Client: A tyrosine sits on a strand of my target, a cupin type-2 domain-containing protein from Mycoplasmopsis gallinarum, where a nanobody is modelled to bind.

The target: MKNLEVHNLHKIVKKISKNQEINYLVTKKDDFELELIFSNHAKTTWLTDKRYEYVFLIKGKAEIETENKQKIKLKSGDFFLIKPNLKHQVVKTSKKVIWIAIYHN

The starting nanobody: QVQLQESGGGLVQPGGSLRLSCIASGRTDSFNVMGWFRQVPGKERTFVSGINLNSDGTYYVNSVKGRFTISRDRAKNTVYLQMNSLKPEDTAVYYCAAARDIDDWDYWGQGTQVTVSS

A model of the two together, with the target as the first chain:
């Protein structure tokens, strides 16, 4: 496709069941990955990744915990870097949450 | 009328792989998304993965991200779910489904059993 295609983050997933988290893969290359994450009152398992992960909270509220017992409350507009191998968990989210996650080596 | 036919289920050891296939036939122009749900006995069906047939955008629930890959062959009207690093908790009946959008699933296959056990 050689045309410019416009997408709206709020229209990609309009409804999401309670306790669900859906990942929409925008692009993945050998050294780069971009995804959108949609959550409704979601909790993840403990996560880790060997890559750098930049996370942007576009809509909603969330709370995360790191392996060092740091607990962080997040609101729309917050963003942060998860350095390689830092274990973390999404403890909870509000009803409608949209994240952008960018991974690079 | 839309018919969805799954195949590829089976028994596998933890850490193993399976590839599920779903062939769509009939009015295939009546839906824009195909995907997979799974169901453990006594529980509700839950979404696993989906693919937008117009944009090739892919969707995954967090529990399978990085382990499962959805893809499709447009010429064969077939969607695949490559399931790697399988865990006992992935044991379920897997249903192919089709929808006008990710939020509203209209068509369902009959299901294929995936069992992950030692």
């Amino acid at each position: 496709m050689k045309n410019l295609e416009v997408h709206n983050l709020h229209k990609i997933v309009k409804k999401i069941s309670k306790n669900q988290e859906i990942n929409y893969l925008v692009t993945k290359k050998d050294d780069f990955e971009l995804e959108l994450i949609f959550s409704n009152h979601a909790k993840t398992t403990w996560l880790t990744d060997k890559r750098y992960e930049y996370v942007f909270l576009i809509k909603g509220k969330a709370e995360i915990e790191t392996e060092n017992k740091q607990k962080i409350k997040l609101k729309s507009g917050d963003f942060f870097l998860i350095k390689p191998n830092l274990k973390h968990q999404v403890v909870k989210t509000s009803k409608k949450v949209i994240w952008i996650a960018i991974y690079h080596n | 009328q839309v018919q969805l036919q799954e195949s590829g289920g089976g028994l596998v050891q933890p850490g193993g792989s399976l590839r599920l296939s779903c062939i769509a036939s009939g009015r295939t122009d009546s839906f824009n998304v195909m995907g997979w749900f799974r169901q453990v006995p006594g529980k509700e069906r839950t979404f696993v993965s989906g693919i937008n047939l117009n944009s090739d955008g892919t969707y995954y629930v967090n529990s399978v991200k990085g382990r499962f890959t959805i893809s499709r062959d447009r010429a064969k009207n077939t969607v695949y779910l490559q399931m790697n690093s399988l865990k006992p908790e992935d044991t379920a009946v897997y249903y192919c489904a089709a929808a006008r959008d990710i939020d509203d699933w209209d068509y369902w296959g009959q299901g294929t059993q995936v069992t992950v056990s030692s």

Consultant: That is Y24, numbering sequentially along each chain rather than by an antibody scheme. Every structure and outcome here is a computed prediction, with no binding measurements behind it.

Binder T58, Y60 and N62 pair backbone to backbone with target L25, N23 and E21. Binder Y59 rests against target I12, V13, I22 and Y24, while CDR3 meets the loop from V13 to K15. Each trial is compared with the parent sequence, the best design so far.

Client: What do T58N and Y59N in CDR2 do, together with D103E in CDR3?

Consultant: The combination is predicted to be damaging. The nanobody can no longer be placed reliably. Losing Y59's ring from a largely hydrophobic patch is a plausible cause, but no substitution is isolated.

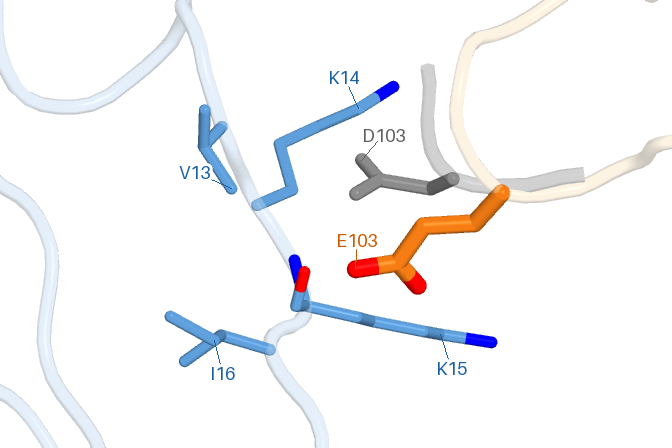
D103E overlaid on the earlier pose near target V13 to I16, with the old side chain gray, the new orange and target residues blue. Only one of the repeated predictions is pictured each time, with dashes for its possible hydrogen bonds; a bond that most other predictions lack is treated as absent in the text.

Client: And D103N alone?

Consultant: It is predicted to be strongly advantageous, and becomes the parent sequence. Aspartate hydrogen-bonds to the backbone of target K14 and K15. Asparagine bonds to that of K11, I12 and K14 and lies against V13 and K14, although binder Y59 loses contact with V13. An amide can donate hydrogen bonds as well as accept them, which probably suits this loop's exposed backbone.

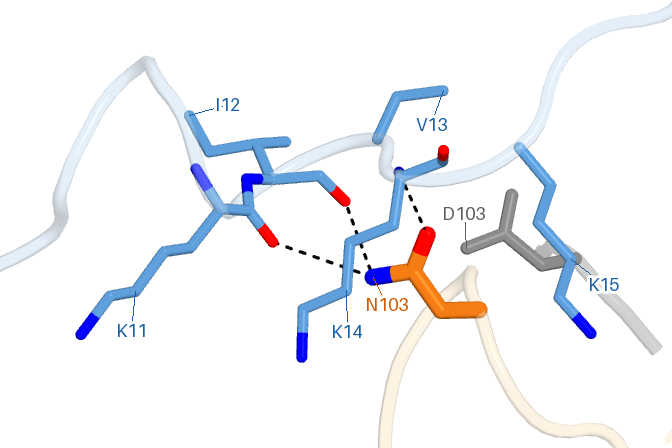
D103N beside target K11 to K15.

Client: How about N52D in CDR2, with A99G and R100K in CDR3?

Consultant: Together they are predicted to be advantageous, so all three are carried forward. Residue 52 only grazes target Y24 before and after, and the other two make no lasting target contact. The contacts neither explain the gain nor single out a substitution.

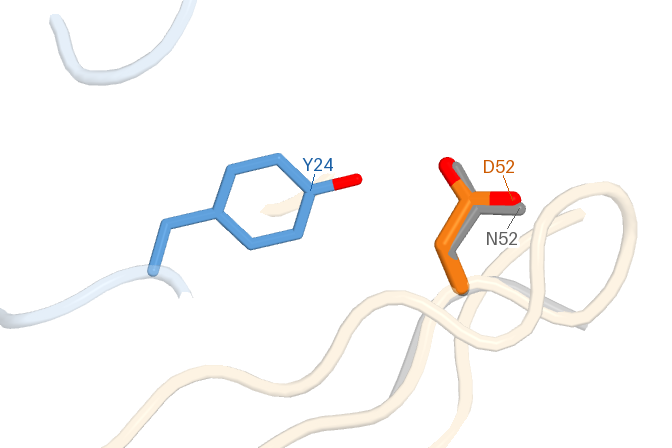
N52D near target Y24.

Client: What happens with D101S in CDR3?

Consultant: That is predicted to be damaging. D101 forms a salt bridge with target K14 in the starting design, but has no consistent target contact in the parent sequence, and neither does serine. Any effect may be indirect, through loop shape or charge.

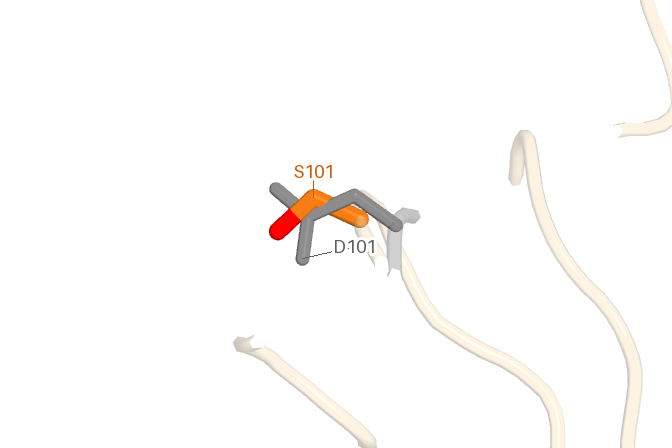
D101S, with no target residue close enough to draw.

Client: Suppose we combine G57S and T58E in CDR2 with N103R?

Consultant: The prediction is severely damaging. The nanobody adopts a different pose. Residue 57 moves from the edge of target Y24 to A42 and K43, and residue 58 trades target L25 for N19, Q20 and E21. Binder R103 leaves the I12 to K14 loop, forming salt bridges with target D49 and E53 and a hydrogen bond with target Y103. New contacts evidently need not compensate for the old arrangement.

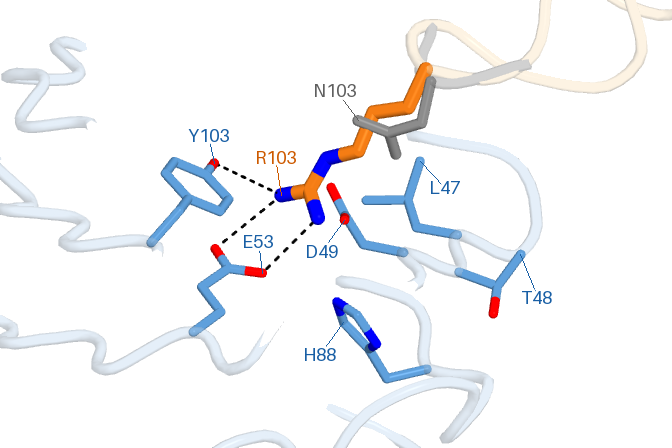
N103R, with the old binder overlaid on the new pose, near target D49, E53 and Y103.

Client: And G57M, T58I and Y59N, all in CDR2?

Consultant: This set is predicted to be very damaging. M57 reaches target H7, and I58 keeps the backbone bond to L25 while adding side-chain contact. But N59 touches only Y24, giving up I12 and I22, and the parent sequence's hydrogen bond from binder S55 to target Y24 disappears. Gains at binder Y60 and N62 do not make up the difference. Losing either the ring or the glycine could be responsible.

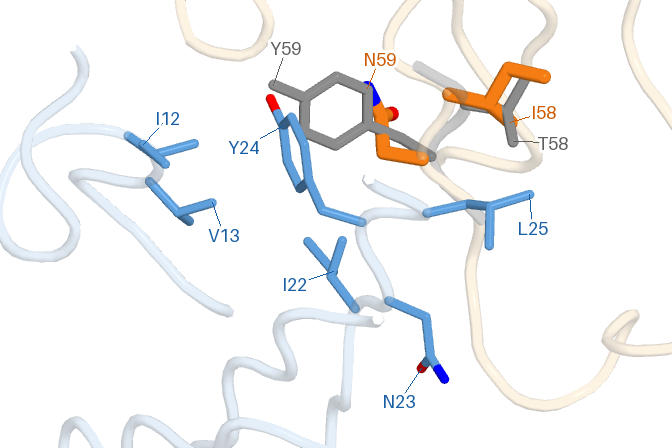
Y59N and T58I beside target I12, V13 and I22 to L25.

Client: What does D56F do in CDR2?

Consultant: It is predicted to be damaging. Neither side chain holds on to the target, so contacts offer no explanation. The phenylalanine may simply leave a hydrophobic ring without a partner.

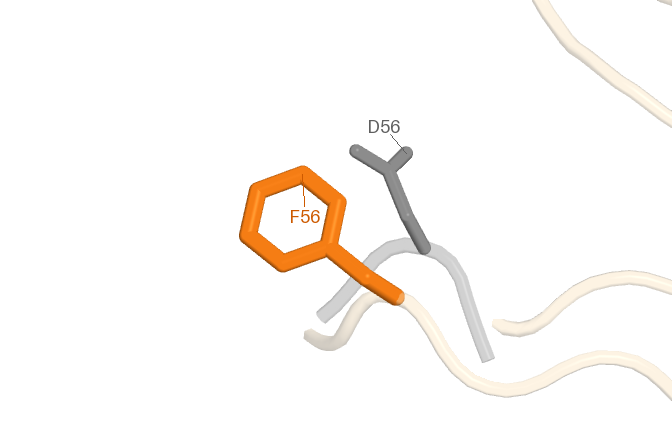
D56F, with no target residue within drawing range.

Client: And its neighbour, G57I?

Consultant: A heavily damaging effect is predicted. Glycine skims target Y24, L25 and V26, whereas isoleucine yields no dependable binding arrangement. There may be too little room, or the loop may need a backbone shape that favors glycine.

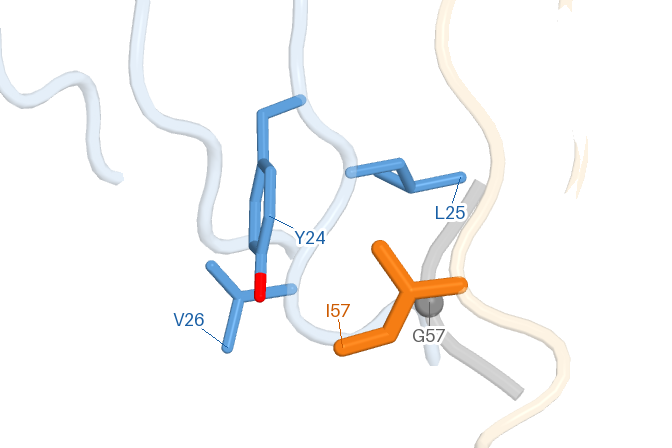
G57I beside target Y24, L25 and V26.

Client: What about N54S, also in CDR2?

Consultant: The substitution is predicted to be tolerated, with essentially no change, and the parent sequence stays. Neither small polar residue keeps in touch with the target.

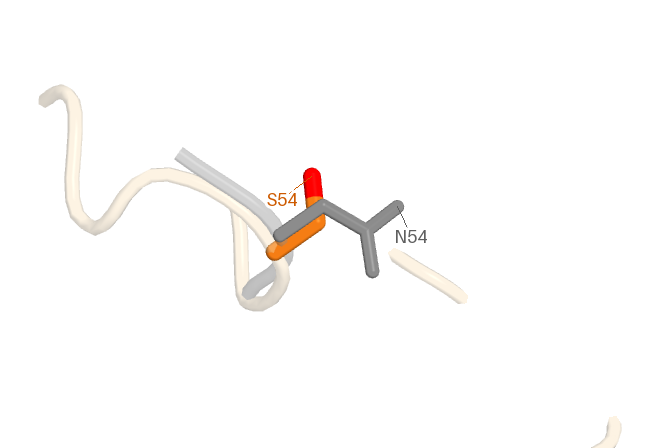
N54S, with no target residue near enough to show.

Client: What if N103D restores the starting residue?

Consultant: That is predicted to be severely damaging. Asparagine's hydrogen bonds to the backbone of target I12 and K14 give way to an uncertain placement of the whole nanobody. The two side chains are similar in size, which suggests that the neutral amide matters, despite the nearby target lysines.

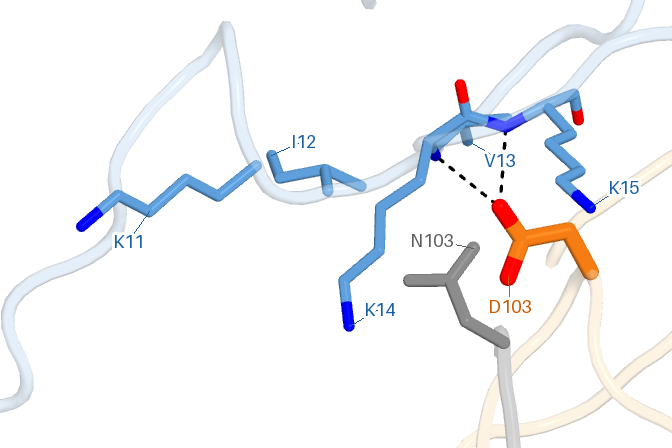
N103D beside target K11 to K15.

Client: How does T58A fare?

Consultant: It is predicted to be tolerated, leaving things about level, and is not kept. Alanine makes the same backbone hydrogen bond with target L25, so threonine's hydroxyl appears dispensable.

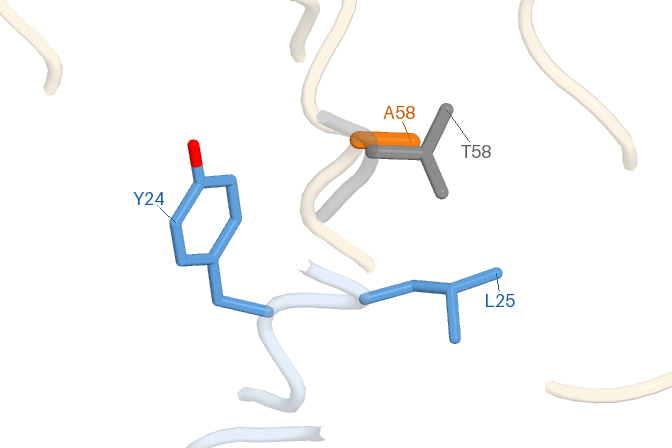
T58A beside target Y24 and L25.

Client: And D52Y?

Consultant: Tyrosine there is predicted to be very damaging. Aspartate's faint contact with target Y24 goes, as does binder S55's hydrogen bond to Y24. The larger residue may disturb how CDR2 presents S55.

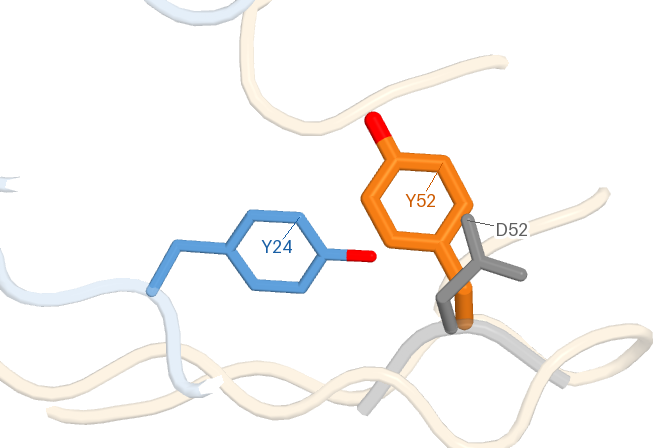
D52Y near target Y24.

Client: What comes of G57L and Y59F, with I102V in CDR3?

Consultant: The three together are predicted to be severely damaging. No credible pose emerges to preserve Y59's contacts or binder I102's contact with target V13. Given G57I, leucine is the natural suspect, so this says little about the two conservative substitutions.

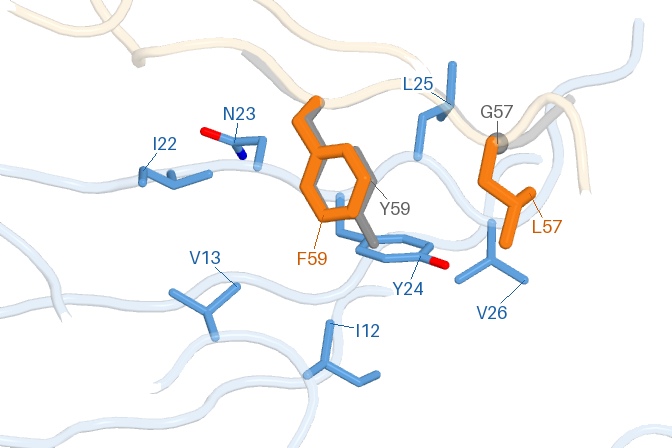
Y59F and G57L beside target I12, V13 and I22 to V26.

Client: What about N103W?

Consultant: It is predicted to be highly damaging. With asparagine's bonds to the target loop gone, the nanobody finds no reliable position. Tryptophan is probably too bulky and cannot reproduce the amide's bonding pattern.

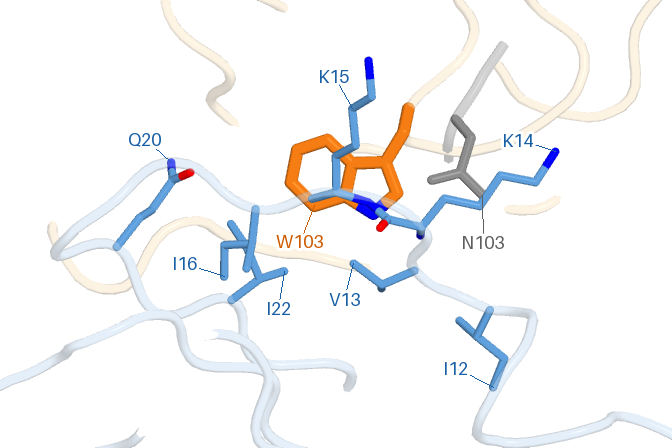
N103W near target I12 to I16, Q20 and I22.

Client: And G57A?

Consultant: The prediction is strongly damaging. Alanine presses against target Y24, and binder S55 loses its hydrogen bond to that tyrosine. A single added methyl group seems enough to upset the fit, consistent with every other variant that replaces this glycine.

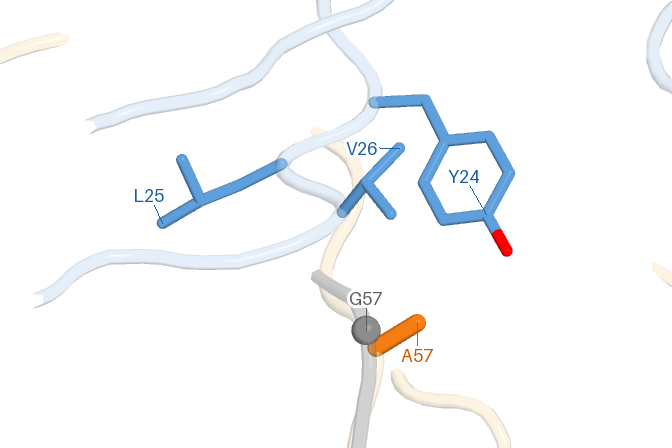
G57A beside target Y24, L25 and V26.

Client: What does T58W do?

Consultant: It is predicted to be advantageous, and becomes the parent sequence. Tryptophan keeps the backbone bond to target L25 and also rests against that leucine. Binder Y60 gains contact with target N23 and a hydrogen bond to E35, while binder K65 loses both partners and N62 loses its packing against target E21. Since alanine is tolerated, the gain plausibly comes from added hydrophobic contact on top of the backbone pairing.

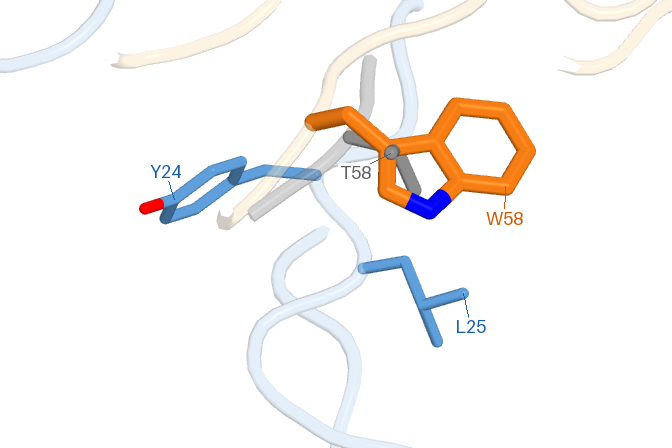
T58W beside target Y24 and L25.

Client: Which design is best overall?

Consultant: The one carrying N52D, T58W, A99G, R100K and D103N. It is predicted to be far better than the start, with moderate confidence in its interface.

Its sequence: QVQLQESGGGLVQPGGSLRLSCIASGRTDSFNVMGWFRQVPGKERTFVSGIDLNSDGWYYVNSVKGRFTISRDRAKNTVYLQMNSLKPEDTAVYYCAAGKDINDWDYWGQGTQVTVSS

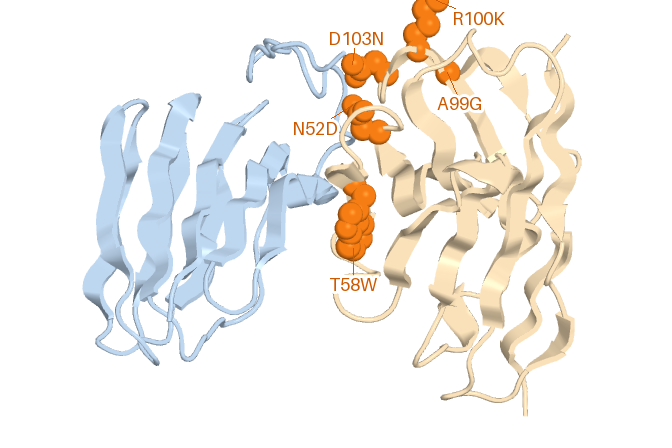
The whole final complex, target pale blue and binder pale orange, with side chains that differ from the start as orange spheres.

Client: So what does this target want from a binder?

Consultant: The predictions favor backbone pairing of binder positions 58, 60 and 62 with target L25, N23 and E21, with a large hydrophobic side chain at 58 covering L25. They favor a neutral amide at 103 for the backbone of target I12 and K14, glycine at 57, and a small residue at 52 that leaves S55 bonded to target Y24.

The best design also keeps binder Y59 against target I12, I22 and Y24, F47 against I22, I102 against V13, and Y60 bonded to E35, though none is varied alone. The predictions argue against any side chain at 57, the aromatic substitutions at 52 and 56, serine at 101, and charge or bulk at 103.